# Interface mutations in a minibinder against *Tetragenococcus muriaticus* DNA ligase

The binder covered a largely acidic surface of *Tetragenococcus muriaticus* DNA ligase, where loops and a C-terminal helix surround a small hydrophobic patch. The target sequence may represent a single domain of the enzyme. All structures and binding changes described here were computed by a structure prediction model, not measured.

Target: MAEVDSVFKDQTVVLTGKLNHYTRADAKNRIENLGGKVTESVSQSTDIVVAGEDAGSKLTKAQDLNITVWNEDQMVEAFEDSST

Starting binder (94 residues): SSPVIDALRQSVNEYAEEVKKPLDTVEDYEALFKRISSLYSQIRDELKKEKLSPEARAELKELQQQALDLKRQALKNKKEFKKRLEAEEKAQQQ

Co-folded model of the target and the binder:
Amino acid sequence: MAEVDSVFKDQTVVLTGKLNHYTRADAKNRIENLGGKVTESVSQSTDIVVAGEDAGSKLTKAQDLNITVWNEDQMVEAFEDSST
Amino acid sequence: SSPVIDALRQSVNEYAEEVKKPLDTVEDYEALFKRISSLYSQIRDELKKEKLSPEARAELKELQQQALDLKRQALKNKKEFKKRLEAEEKAQQQ
């Protein structure tokens, strides 16, 4: 199996809030296909929190733990950077 | 301050300059991407240590965010270089 050059490889990602371009299931599938891991809870092991609209306590916890926070557009750009 | 954190900061700064420079081959871009990916992993490993001051943790988190941005930029640079190389090869065939 060829190695995938991906921003998401070996990254733990949490999705929160409402996404406009992806369903959360589709976003999860794309991240996992790129070598990432999607979890439901924010922890110190979380690498990226993708915050959509009306993100709640998960966004606050990410900020408290100083975890990288992306909006949906940044996630989509990372998908495009990794797909070729 | 910790010599490890100082070395990581220096590496982030050096790679921030390196991603701005054109490289000669696809393999050169791949190597840079992999070195930045390794840097990200090293910073993550330092963040797992139990005896970090609040100041050291904050700096490591900032370095980690910068390394992630550089990792994305390096991958984008490789993709753009491959596209340019492919276009140049097609133009030479005409």
């Amino acid at each position: 199996m060829a190695e995938v050059d991906s921003v998401f490889k070996d990254q733990t990602v949490v999705l929160t809030g409402k996404l406009n371009h992806y369903t959360r299931a589709d976003a999860k599938n794309r991240i996992e296909n790129l070598g990432g891991k999607v979890t439901e809870s924010v922890s110190q092991s979380t690498d990226i929190v993708v915050a959509g609209e009306d993100a709640g306590s998960k966004l606050t916890k990410a900020q408290d733990l100083n975890i990288t926070v992306w909006n949906e557009d940044q996630m989509v750009e990372a998908f495009e950077d990794s797909s070729t | 301050s910790s010599p490890v954190i100082d070395a990581l900061r220096q590496s982030v700064n050096e790679y921030a300059e390196e991603v701005k420079k054109p490289l000669d081959t696809v393999e050169d871009y791949e190597a840079l991407f992999k070195r930045i990916s390794s840097l990200y992993s090293q910073i993550r490993d330092e963040l797992k240590k139990e005896k970090l001051s609040p100041e050291a943790r904050a700096e490591l988190k900032e370095l980690q965010q910068q390394a992630l941005d550089l990792k994305r930029q390096a991958l984008k640079n490789k993709k753009e270089f491959k596209k340019r190389l492919e276009a140049e090869e097609k133009a030479q065939q005409q």

The binder approached with its second helix (including positions 30 to 44) and its third (including 57 to 79). Mutations always refer to the binder. Each mutant was made from, and compared with, the parent, meaning the best design up to that point.

## 1. Phe33Tyr/Leu75Gln

Phe33Tyr/Leu75Gln ranked far worse than the starting design. Phe33 had rested against target Asp5, and Leu75 against target Asp5, Asp81 and Ser82. Both replacements added polarity at this end of the interface, but the mutant could not be placed reliably, so its contacts offered no explanation.

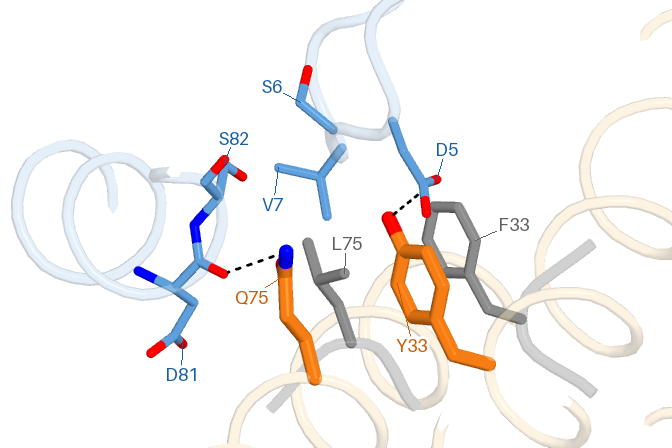
Leu75Gln and Phe33Tyr near target Asp5, Asp81 and Ser82, with old side chains in gray, new ones in orange and target residues in blue. The close-ups each come from a single predicted structure, whose polar contacts are dashed; the text counts only contacts that most of the models share.

## 2. Arg44Lys/Gln65Ser

The predicted effect of Arg44Lys/Gln65Ser was positive. Lys44 kept the salt bridge to target Asp47 and lay closer against it, although arginine's hydrogen bond to the target Asp10 backbone was absent. Ser65 only grazed target Thr68, where glutamine had packed. Binder Lys79 also gained a salt bridge to target Asp81. Neither mutation could be credited alone, and both were carried forward.

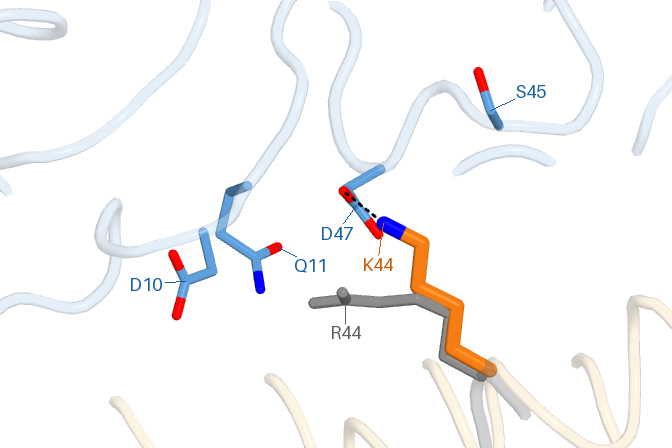
Arg44Lys beside target Asp10, Gln11 and Asp47.

## 3. Leu75Ser/Lys76Gln

Leu75Ser/Lys76Gln scored below the parent. Serine exchanged leucine's broad contact with target Asp5, Ser6, Asp81 and Ser82 for a hydrogen bond to the Asp81 backbone. Gln76 leaned on target Asp81 but lacked lysine's salt bridge to target Glu77, and binder Lys79 lost its bridge too. Reduced packing and charge pairing probably outweighed the new bond.

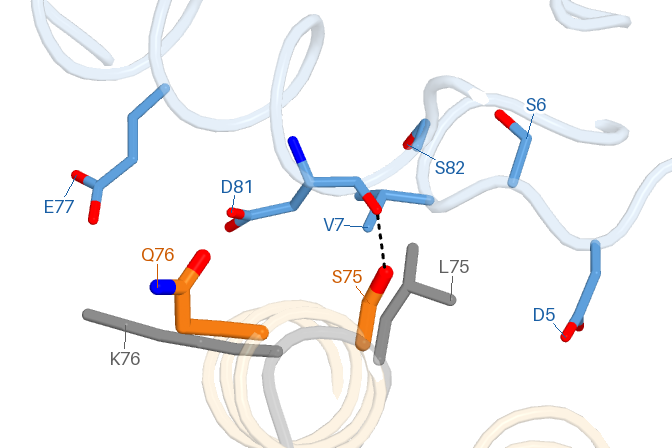
Leu75Ser and Lys76Gln with target Asp5, Ser6, Glu77, Asp81 and Ser82.

## 4. Tyr40Leu/Lys61Arg

Predicted binding was far stronger with Tyr40Leu/Lys61Arg. Leu40 gave up tyrosine's hydrogen bonds to target Gln11 and Asp47, but binder Gln64 now bonded to Asp47 and binder Leu68 reached Gln11. Lys61 had simply lain against target Asn66. Arg61 extended that contact to target Ile67 and hydrogen-bonded to the backbone of target Gln44 and Thr46.

A guanidinium group can donate to several carbonyls at once, which plausibly suited this loop, although the two mutations were not separated. This mutant became the parent.

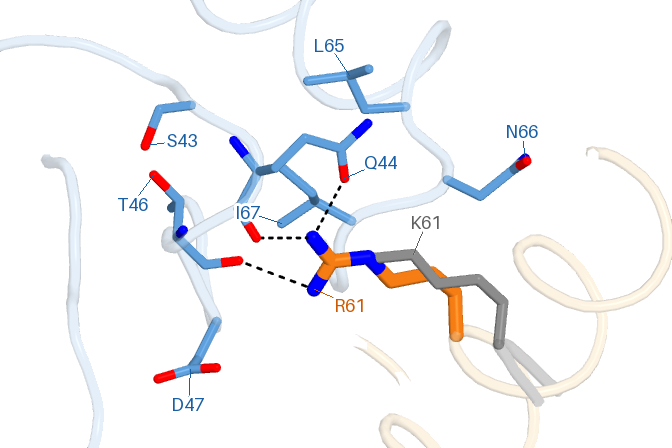
Lys61Arg among target Gln44, Thr46, Asn66 and Ile67.

## 5. Arg61Met/Lys79Ile

Arg61Met/Lys79Ile ranked far worse. Methionine preserved the packing against target Asn66 and Ile67 but could not donate the hydrogen bonds to the loop. Ile79 settled against target Asp81 and Thr84, losing lysine's bond to the target Glu80 backbone. Nonpolar contact apparently did not replace these polar interactions.

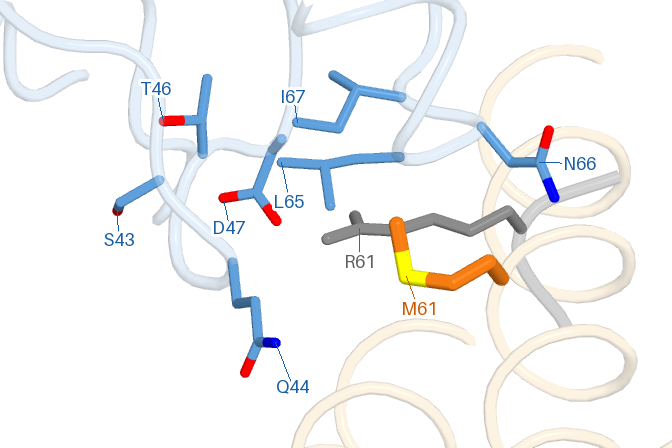
Arg61Met among target Gln44, Thr46, Asn66 and Ile67.

## 6. Glu30Ser/Arg61Pro

Glu30Ser/Arg61Pro was predicted to be strongly deleterious. Ser30 removed a like charge from the vicinity of target Asp5 and made no lasting contact. Pro61 retained only the contact with target Asn66, and proline also tends to disrupt helices. Any relief of repulsion was probably outweighed by the loss of arginine's bonds.

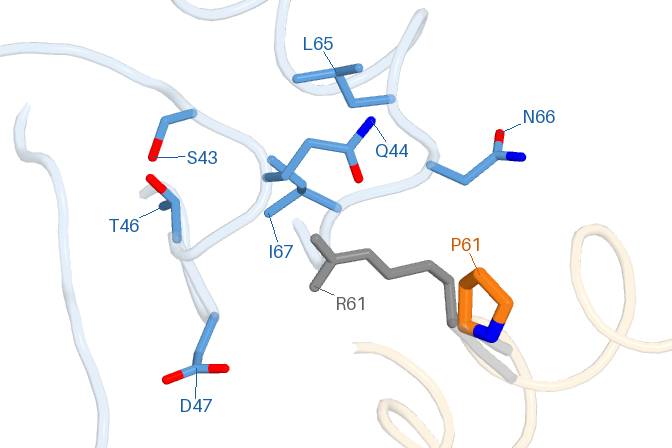
Arg61Pro near target Gln44, Thr46 and Asn66.

## 7. Arg57Lys/Arg61Ile

Arg57Lys/Arg61Ile scored far below the parent, and its placement was uncertain. Arg57 had only brushed target Gln44, and lysine conserved its charge. The likelier cause was Ile61, whose short, branched side chain cannot hydrogen-bond to the target loop.

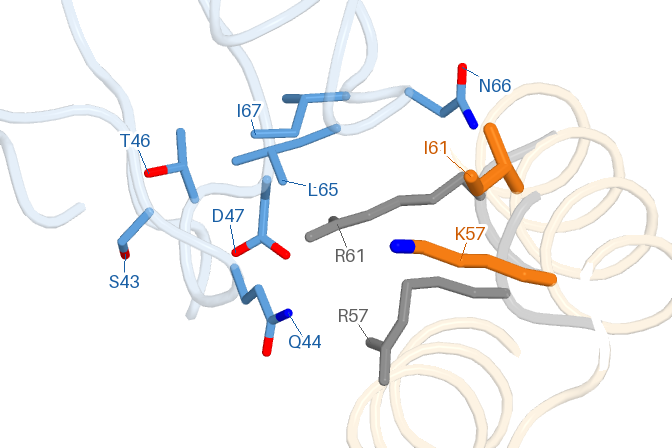
Arg61Ile and Arg57Lys near target Gln44, Thr46 and Asn66.

## 8. Arg61Lys/Leu68Ser

With Arg61Lys/Leu68Ser, predicted binding was much weaker, and no dependable complex emerged. Leu68 had covered target Gln11, Ile48 and Thr68, which serine is probably too small to do. Lys61 had been compatible with the starting interface, but its reintroduction removed the guanidinium group, so both changes may have contributed.

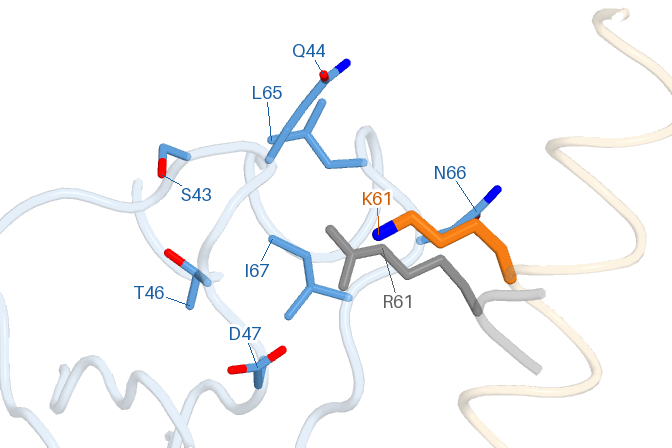
Arg61Lys near target Gln44, Thr46, Asn66 and Ile67.

## 9. Lys44Ser/Lys78His

The predicted effect of Lys44Ser/Lys78His was negative. In this parent, Lys44 paired with target Asp47 and bonded to the target Asp10 backbone, while Lys78 paired with target Asp5. Neither replacement held a persistent contact, consistent with these aspartates favoring long, positively charged partners.

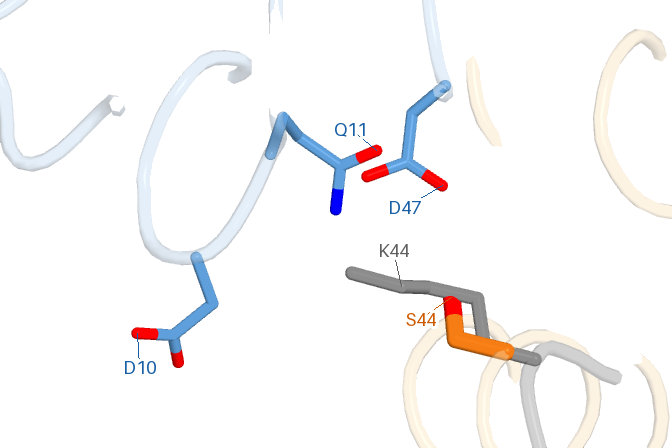
Lys44Ser beside target Asp10, Gln11 and Asp47.

## 10. Leu40Met/Lys71Glu

Leu40Met/Lys71Glu ranked far worse and gave no trustworthy binding geometry. Leu40 had made only marginal contact with target Gln11, whereas Lys71 had lain along target Val7 and bonded to the target Ser6 backbone. Glutamate cannot donate that bond and brings negative charge to an acidic surface, making it the more probable cause.

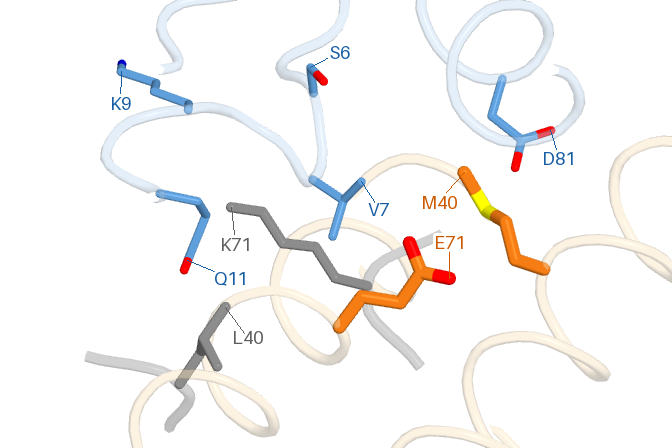
Lys71Glu and Leu40Met with target Ser6, Val7 and Gln11.

## 11. Lys44Gln/Lys78Phe

Lys44Gln/Lys78Phe scored below the parent. Gln44 formed a hydrogen bond to target Gln11 in place of lysine's interactions with target Asp10 and Asp47, and Phe78 scarcely reached target Asp5. As in mutant 9, both positions lost their salt bridges, leaving their separate contributions unresolved.

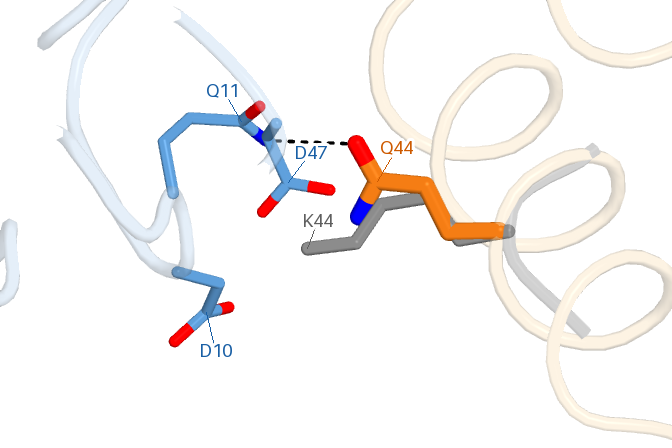
Lys44Gln beside target Asp10, Gln11 and Asp47.

## 12. Arg61Lys/Lys78Pro

Predicted binding was far weaker for Arg61Lys/Lys78Pro, and the binder adopted a different orientation. Lys61 left the target loop and lay loosely near target Thr84, while Pro78 lacked the salt bridge to target Asp5. Weakening both ends of the third helix's contact surface may have allowed the shift.

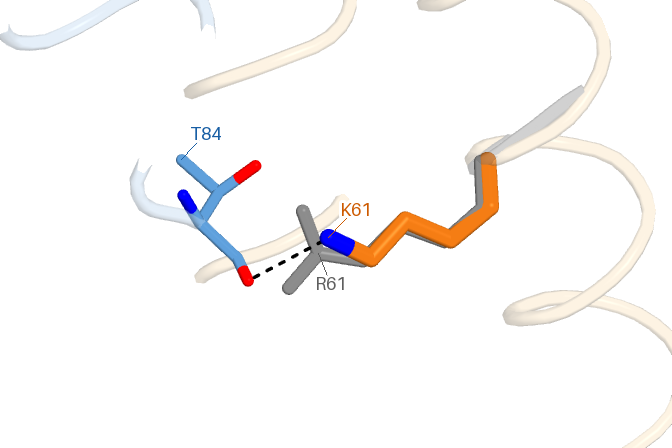
Arg61Lys near target Thr84, with the old binder superimposed on the new pose.

## 13. Lys44Gln/Gln64Asn

Lys44Gln/Gln64Asn was predicted to be strongly deleterious. Gln44 hydrogen-bonded to target Gln11 and Asp47 but offered no charge. Asn64, one methylene shorter than glutamine, lost its hydrogen bond to Asp47. This aspartate thus appeared to favor both a cation and a donor of sufficient reach.

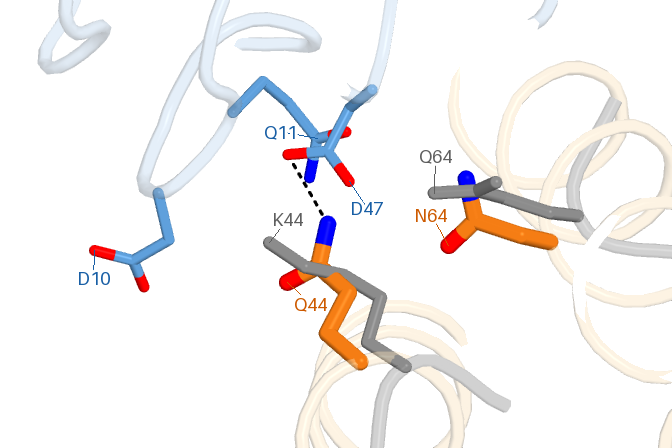
Lys44Gln and Gln64Asn around target Asp10, Gln11 and Asp47.

## 14. Phe33Tyr/Leu68Phe

Phe33Tyr/Leu68Phe was predicted to be about neutral, and the parent was retained. Tyr33 turned a faint contact into packing against target Asp5 and a bond to the target Ser6 backbone. Phe68 kept leucine's partners and added target Val7 and Asp47, while binder Lys44 and Arg72 lost some packing. Additional contacts therefore did not guarantee a better rank. The tolerance of Tyr33 here pointed to Leu75Gln as the problem in mutant 1, although the parents differed.

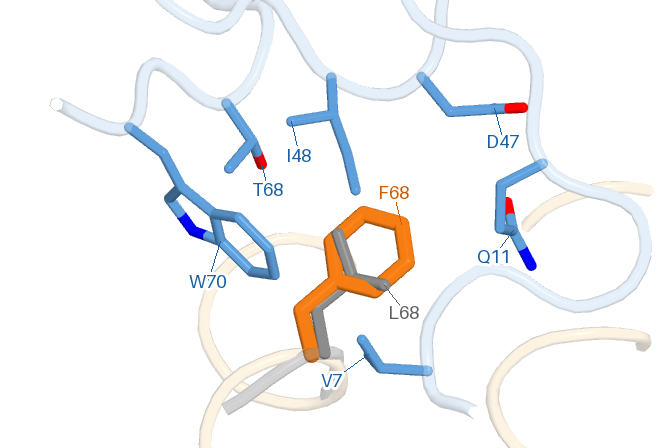
Leu68Phe against target Val7, Gln11, Asp47, Ile48 and Thr68.

## 15. Ala58Lys/Arg72Ala

Ala58Lys/Arg72Ala ranked better and became the parent. Lys58, like the alanine before it, only skimmed target Asn66. Ala72 gave up arginine's packing against target Val7, Ala78 and Asp81, along with its salt bridge to Asp81. Binder Lys79 formed a bridge to that aspartate instead, which may have compensated, but the contacts did not clearly explain the gain.

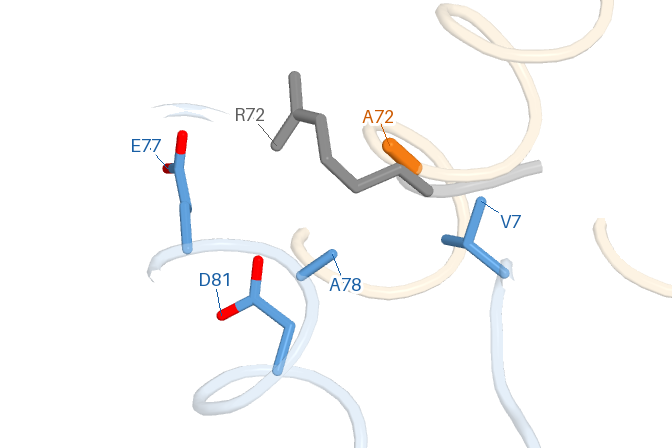
Arg72Ala facing target Val7, Ala78 and Asp81.

## 16. Arg57Glu/Leu68Lys

The predicted effect of Arg57Glu/Leu68Lys was strongly negative, and the mutant could not be positioned with confidence. Glu57 reversed a peripheral charge near target Gln44. Lys68 introduced a charge where leucine had covered target Ile48 and Thr68. Together with the serine and phenylalanine variants, this suggested a preference for hydrophobic bulk at binder position 68.

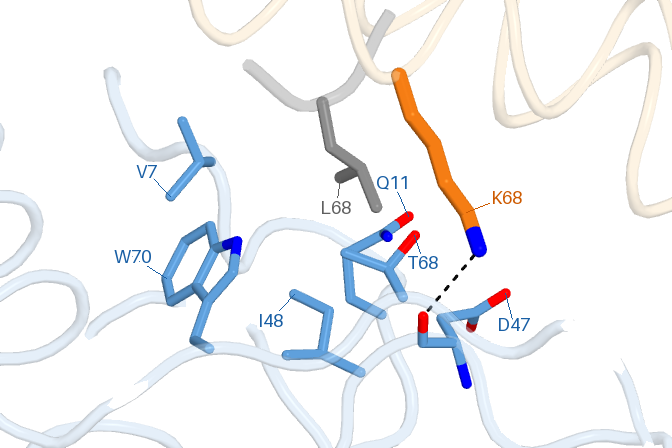
Leu68Lys facing target Gln11, Ile48 and Thr68.

## 17. Ser65Thr/Lys71Phe

Ser65Thr/Lys71Phe scored far below the parent. Thr65 added a hydrogen bond to target Thr68. Phe71 lay against target Ser6 and Val7 but lacked lysine's backbone bond. Binder Arg61 also lost a bond to target Gln44, and binder Leu75 drew away from target Asp5 and Ser6, suggesting that the added bulk had unsettled the helix's fit.

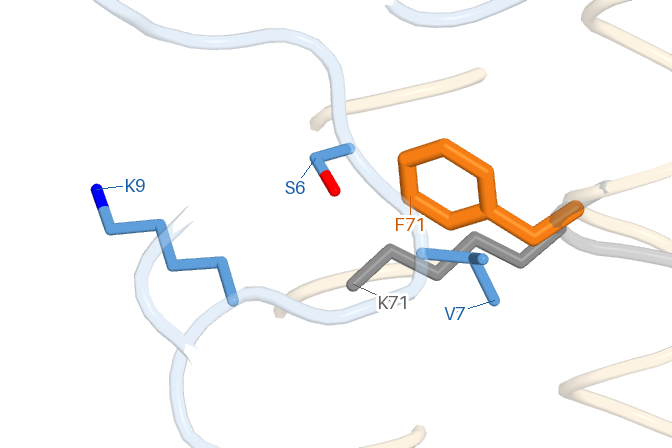
Lys71Phe beside target Ser6 and Val7.

## Final design and preferences of the target

The best design was mutant 15, which carried Tyr40Leu/Arg44Lys/Ala58Lys/Lys61Arg/Gln65Ser/Arg72Ala. It ranked far better than the starting design, and its interface was predicted with confidence.

Final binder: SSPVIDALRQSVNEYAEEVKKPLDTVEDYEALFKRISSLLSQIKDELKKEKLSPEARKELRELQSQALDLKAQALKNKKEFKKRLEAEEKAQQQ

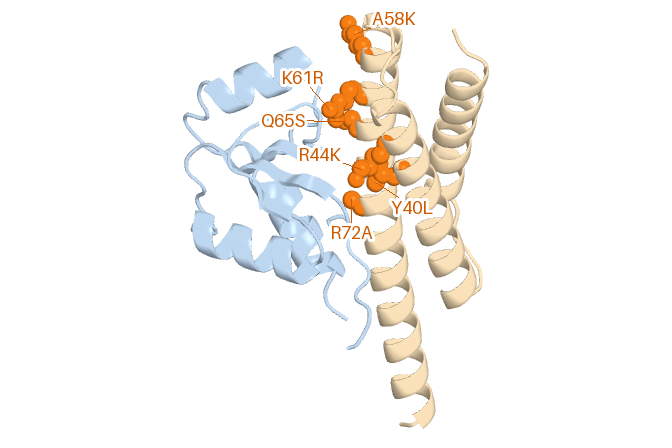
The final complex, with the target in pale blue, the binder in pale orange and side chains differing from the start as orange spheres.

Because mutations came in pairs, preferences at single positions remained inferences. The predictions favored arginine at binder position 61, bonding to the backbone of target Gln44 and Thr46; every mutant that replaced it ranked far worse. They favored a large hydrophobic side chain at 68, over target Ile48 and Thr68, and leucine at 75, between the target's N-terminal loop and C-terminal helix.

Around these, the predictions favored long donors and cations. Binder Lys44 and Gln64 engaged target Asp47, and binder Lys71 engaged the target Ser6 backbone. Binder Lys76, Lys78 and Lys79 paired with target Glu77, Asp5 and Asp81, respectively. Binder position 33 accepted either phenylalanine or tyrosine, and small residues sufficed at 65 and 72.

The changes to avoid, according to the predictions, were polar replacements for the leucines at 68 and 75, proline in the third helix, new negative charge facing the target, and shortening or neutralizing the side chains that reached its carboxylates and backbone, with Arg72 a notable exception.